# A nanobody against an Algoriphagus response regulator

A surface that mixes exposed hydrocarbon with charged side chains poses a chemical problem: a binder must cover the greasy parts without stranding the charges away from water. The site on this Algoriphagus response regulator was such a surface, built from helices and neighboring loops.

Target sequence: MKEKRVKVLFIDDEFLERIKFSETVKLLDIKIDLMLAENGWDAIALLGKSSTFPDIIVHDINMPDMNGIEFLKKLQSVEAYRRIPKITFTSSKKASDIHECLELGVNSILQKPLDPEKYQETILLLIKYWNLNINRA

Starting nanobody: QVQLVESGGGLVQAGGSLRLSCTASGRTSSIDLMAWFRQAPGKEREFLATVLLFTGYTYYMDSVKGRFTISRDKGKNTVYLQMDSLKPEDTAVYYCTASVPSDGYKYYWGQGTQVTVSS

All structures and changes in binding came from a computational model, and none was measured. Residues were numbered sequentially along each chain, without an antibody numbering scheme. Each design was made from the running best, initially the starting nanobody, and compared with it.

## CDR1 and CDR3 around target L16, E17 and K20

The first design swapped D to Q at position 32 in CDR1 and S to L at position 102 in CDR3. Binder D32 had formed a salt bridge with target K20, lying against P116 and near the like-charged E17, while binder S102 grazed target L114. The predicted effect was strongly negative. No reliable pose emerged, perhaps because neutral glutamine could not replace the ion pair.

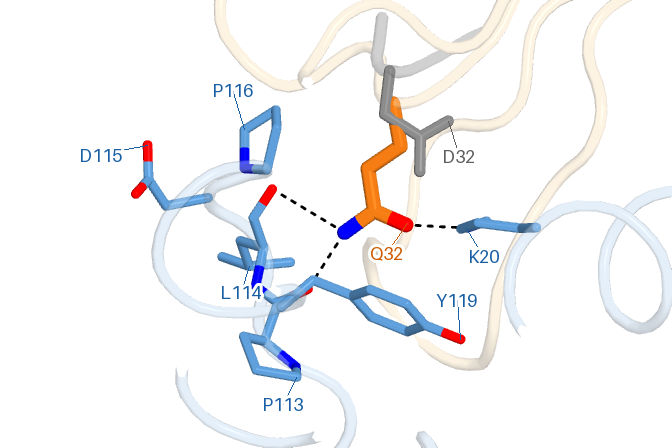
D to Q at position 32, with the old side chain gray, the new one orange, and target residues including K20 and P116 blue. Throughout, dashed lines are the polar contacts of just the one model drawn; some don't hold up in repeat predictions, and the text doesn't count them.

Next came S to D at position 102 with Y to L at position 107. The serine had skimmed target L114, and the CDR3 tyrosine had rested on target E14 and L16 while hydrogen bonding to E17. By the model, this design was far less likely to bind. Its placement was uncertain, but leucine could not have kept that hydrogen bond.

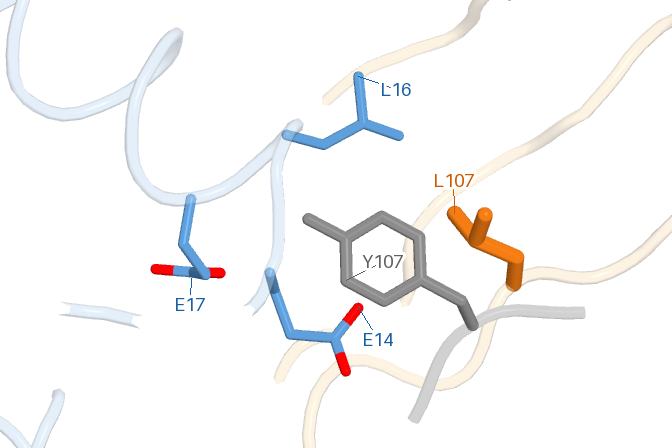
Y to L at position 107, beside target E14, L16 and E17.

A single swap, Y to F at position 107, removed only the hydroxyl that had bonded to target E17. It was computed to be highly unfavorable. Phenylalanine still covered target E14 and L16, which suggested that the hydrogen bond mattered greatly: a carboxylate partly screened from water generally needs a donor.

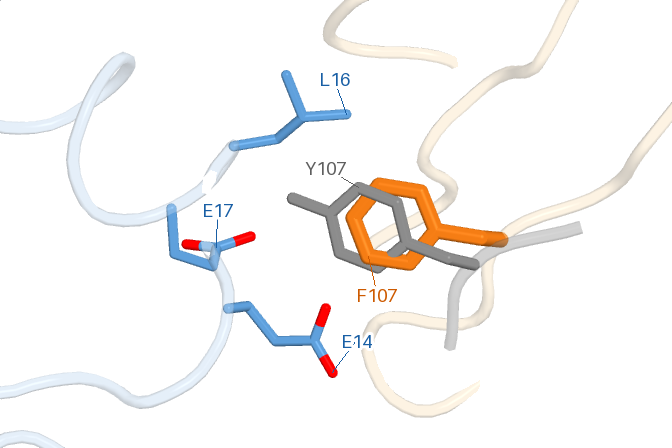
Y to F at position 107, with target E14, L16 and E17.

Another CDR3 design combined S to M at position 99 with Y to K at position 105. The serine had brushed target E17 and K20; the tyrosine had nestled among target E17, S91, K112 and P113, hydrogen bonding to the P113 backbone. The pair was predicted to be severely damaging. Without a dependable pose, loss of the ring and crowding by methionine both remained plausible causes.

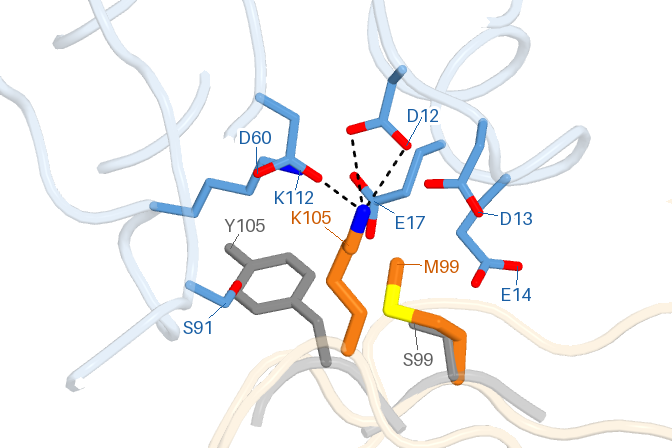
Y to K at position 105 and S to M at position 99, near target E14, E17, S91 and K112.

Swapping Y to G at position 107 removed the side chain that had met target E14, L16 and E17. This was expected to reduce affinity sharply. The model found no convincing arrangement, consistent with the loss of both ring and hydroxyl.

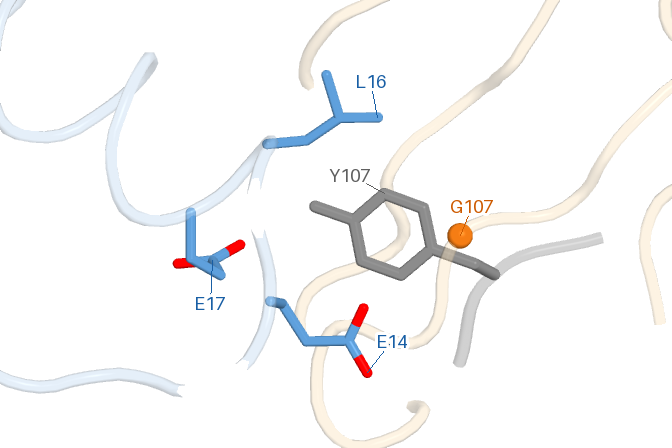
Y to G at position 107, facing target E14, L16 and E17.

D to L at position 32 was then paired with T to A at position 50 in CDR2. The aspartate had bridged to target K20, and the threonine had pressed against target L16. Binding became much less likely, by the model, and the geometry was unresolved. Either the missing charge or a thinner cover over target L16 could have contributed.

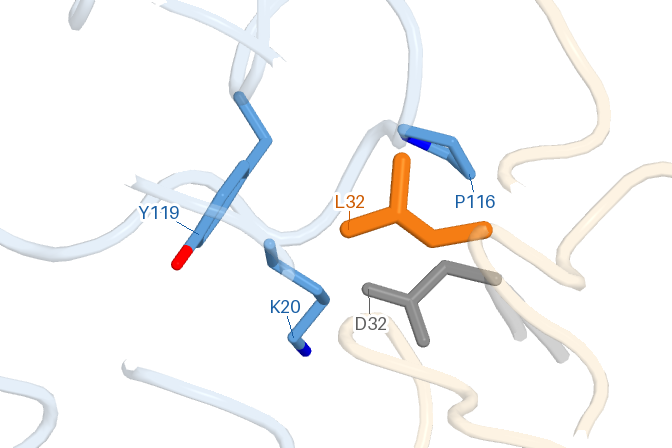
D to L at position 32, with target K20, P116 and Y119.

## The target loops at S91 and K112 to D115

The next swaps were S to A at position 30, which had lightly touched target P116, and P to V at position 101, which had leaned on target L114. Together they were computed to be very unfavorable. Alanine kept the faint contact, and valine reached both target L114 and P116, so the contacts did not explain the result. Losing proline might have loosened CDR3.

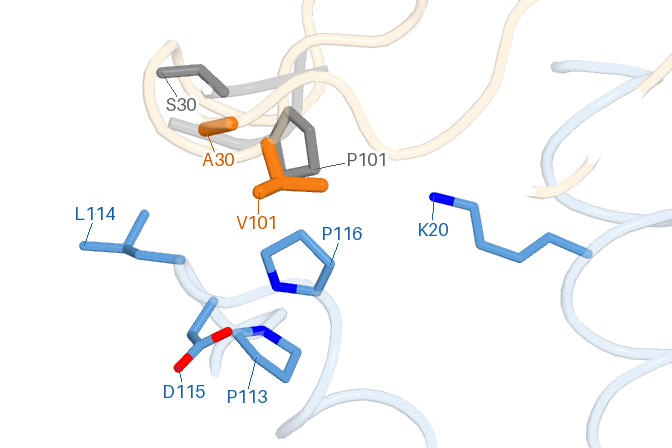
P to V at position 101 and S to A at position 30, near target L114 and P116.

D to Y at position 32 and Y to W at position 105 enlarged the binder's partners for target K20 and the P113 backbone, respectively. A large negative effect was predicted. No trustworthy pose resulted; the likely costs included the salt bridge, the backbone hydrogen bond and the room needed for bigger rings.

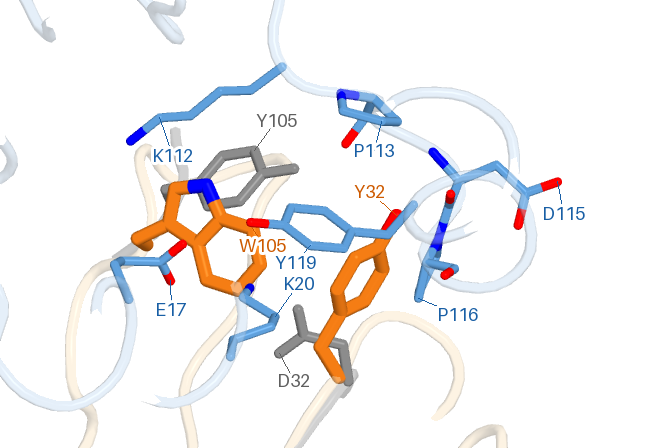
Y to W at position 105 and D to Y at position 32, laid onto the earlier design's pose beside target E17, K20, P113 and P116.

G to S at position 104, where glycine had just reached target S91, accompanied Y to Q at position 107, where tyrosine had bonded to target E17. The combination was expected to reduce affinity greatly. The model could not place it reliably. Glutamine might have lacked tyrosine's reach, or serine might have restricted the loop's turn.

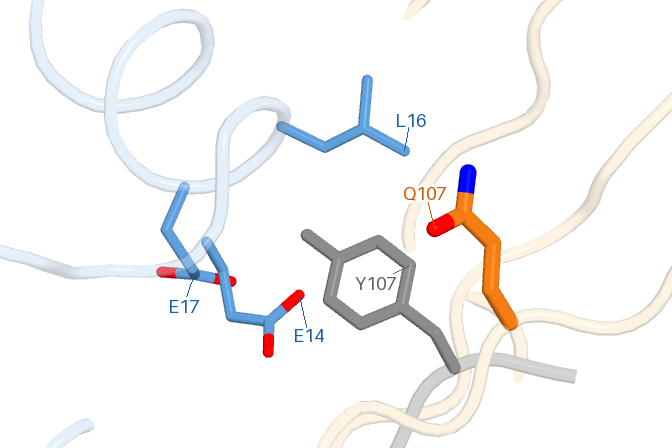
Y to Q at position 107, near target E14, L16 and E17.

## Along the target helix from L16 to L27

One design joined Y to L at position 57 in CDR2 with S to R at position 102. The tyrosine had lain against target L27, and the serine had scarcely met target L114. The predicted effect was positive, and both swaps entered the running best. Binder L57 contacted target E23 as well as L27, while binder R102 settled against target L114. Closer packing at either site could have explained the gain.

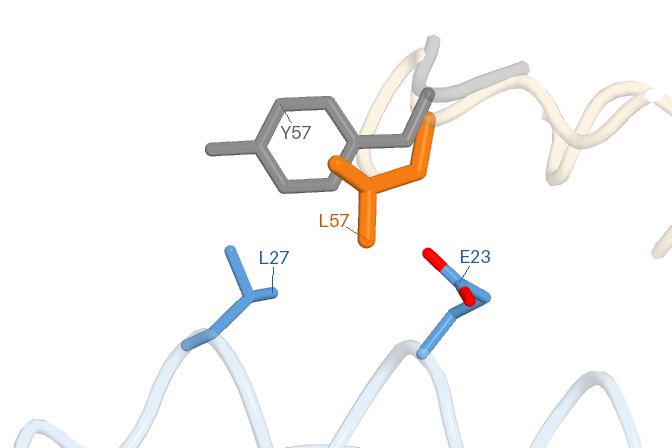
Y to L at position 57, with target E23 and L27.

On this background, Y to Q at position 107 was tried alone, replacing the ring that had met target E14, L16 and E17. It was computed to be unfavorable. Glutamine only grazed target E14 and L16 and made no bond to E17, suggesting that a donor needed the ring's length and bulk behind it.

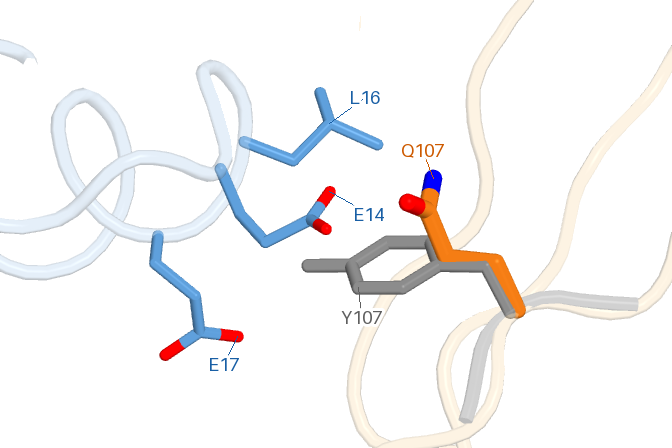
Y to Q at position 107, alongside target E14, L16 and E17.

L to Y at position 33 altered a CDR1 residue seated against target L16 and K20. The model rated this design far less likely to bind. Tyrosine kept both contacts and added a hydrogen bond to target E17, which no longer lay close to binder D32. However, binder P101 lost target P116, and binder Y107 lost target E14. The larger ring apparently disturbed the surrounding fit.

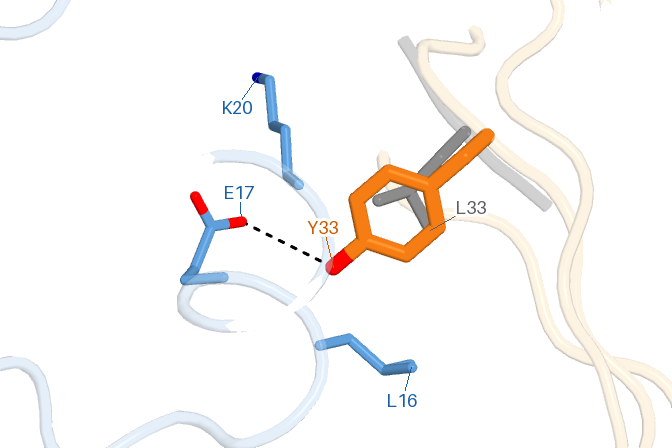
L to Y at position 33, with target L16, E17 and K20.

D to V at position 32 was combined with L to R at position 57. The aspartate had paired with target K20, and the leucine had touched target E23 and L27. These swaps were predicted to be highly damaging. No credible pose was available to separate their effects, though valine could not have kept the salt bridge.

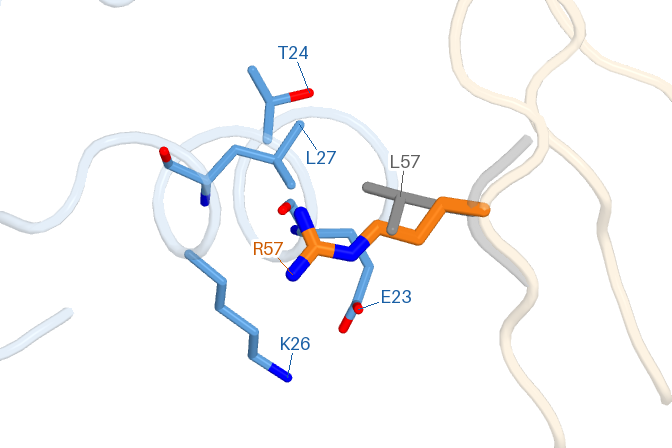
L to R at position 57, laid onto the earlier design's pose near target E23, K26 and L27.

S to D at position 30 put a charge where serine had brushed target P116. The swap was predicted to be tolerated, with essentially no change, and was not carried forward. Aspartate made the same glancing contact, probably remaining mostly in water.

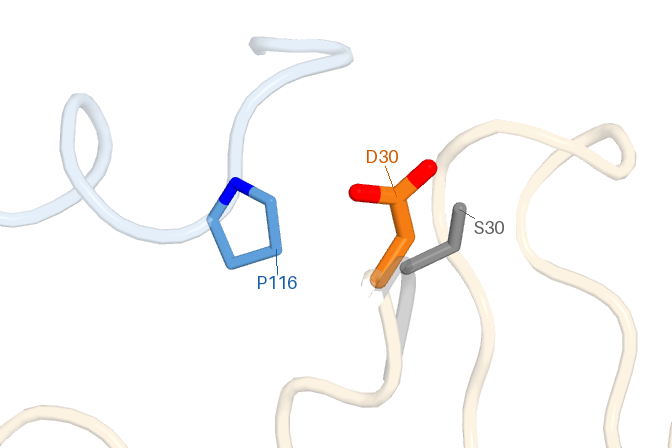
S to D at position 30, beside target P116.

L to R at position 57 was also made alone, replacing the leucine against target E23 and L27. It was expected to enhance affinity, and this design became the running best. Arginine lay along target E23, K26 and L27, forming a salt bridge with E23 and a hydrogen bond to its backbone. Those gains seemingly outweighed the nearby positive charge of target K26. The result also implicated valine at position 32 in the earlier paired design's decline.

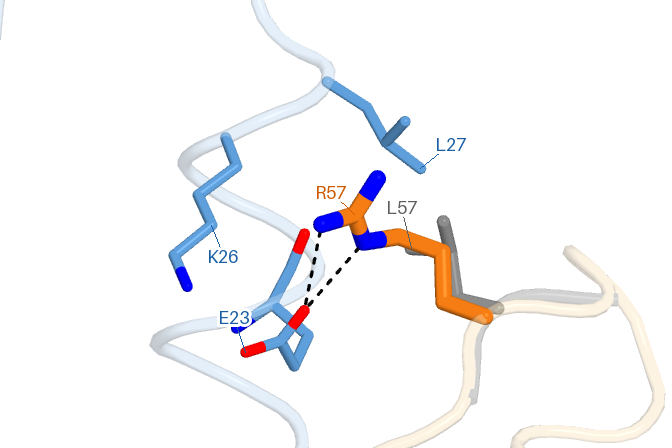
L to R at position 57, with target E23, K26 and L27.

In CDR1, S to L at position 30 came with D to G at position 32. The serine had skimmed target P116, while the aspartate had rested on it and bridged to target K20. The computed outcome was strongly unfavorable. As in every design lacking binder D32, no firm pose emerged, again pointing to the salt bridge.

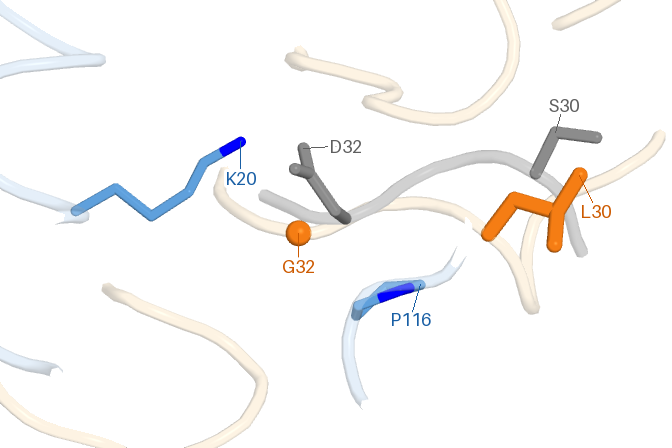
D to G at position 32 and S to L at position 30, near target K20 and P116.

R to K at position 57 kept the positive charge of a residue that had engaged target E23, K26 and L27. The predicted effect was negative, so arginine stayed. Lysine touched only target L27, suggesting that holding E23 depended on arginine's longer reach and broad array of donors.

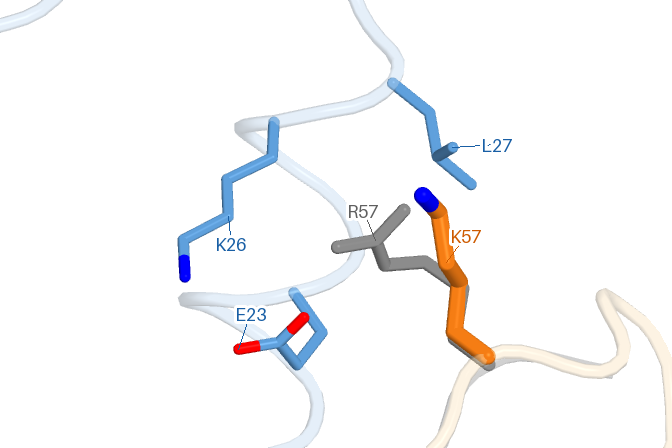
R to K at position 57, beside target E23, K26 and L27.

## The interface as a whole

The best design overall carried Y to R at position 57 and S to R at position 102. Its interface was confidently predicted, and by the model it was far more likely to bind than the starting nanobody.

Final sequence: QVQLVESGGGLVQAGGSLRLSCTASGRTSSIDLMAWFRQAPGKEREFLATVLLFTGRTYYMDSVKGRFTISRDKGKNTVYLQMDSLKPEDTAVYYCTASVPRDGYKYYWGQGTQVTVSS

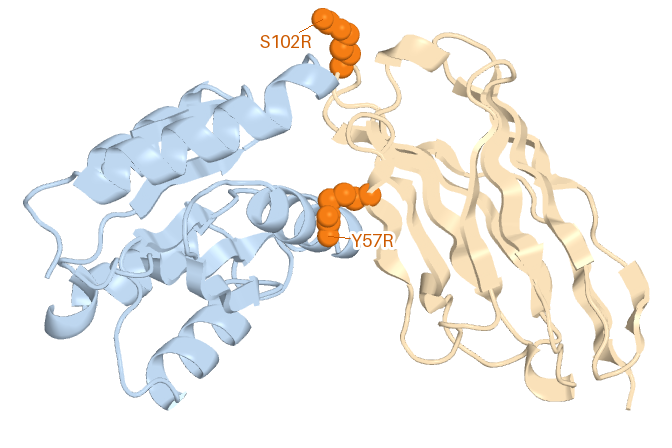
The whole final complex, with the target pale blue, the binder pale orange, and the changed side chains at positions 57 and 102 as orange spheres.

The predictions favored a hydrophobic center bordered by well-placed polar partners. Binder L33, A35, F37, F47 and T50 surrounded target L16, although of these only L33 was varied alone. Position 107 needed tyrosine, apparently for both its ring and its bond to target E17. Binder D32 opposite target K20, and binder P101 and Y105 along the target loop, also seemed worth keeping, though that evidence came from paired swaps.

At the edges, the model preferred arginine at position 57, facing target E23. Arginine at position 102 lay against target L114, but its contribution was never isolated, and position 30 accepted aspartate. The predictions argued against a bulky ring at position 33, removing the acid at position 32, and treating phenylalanine at 107 or lysine at 57 as equivalent to tyrosine or arginine.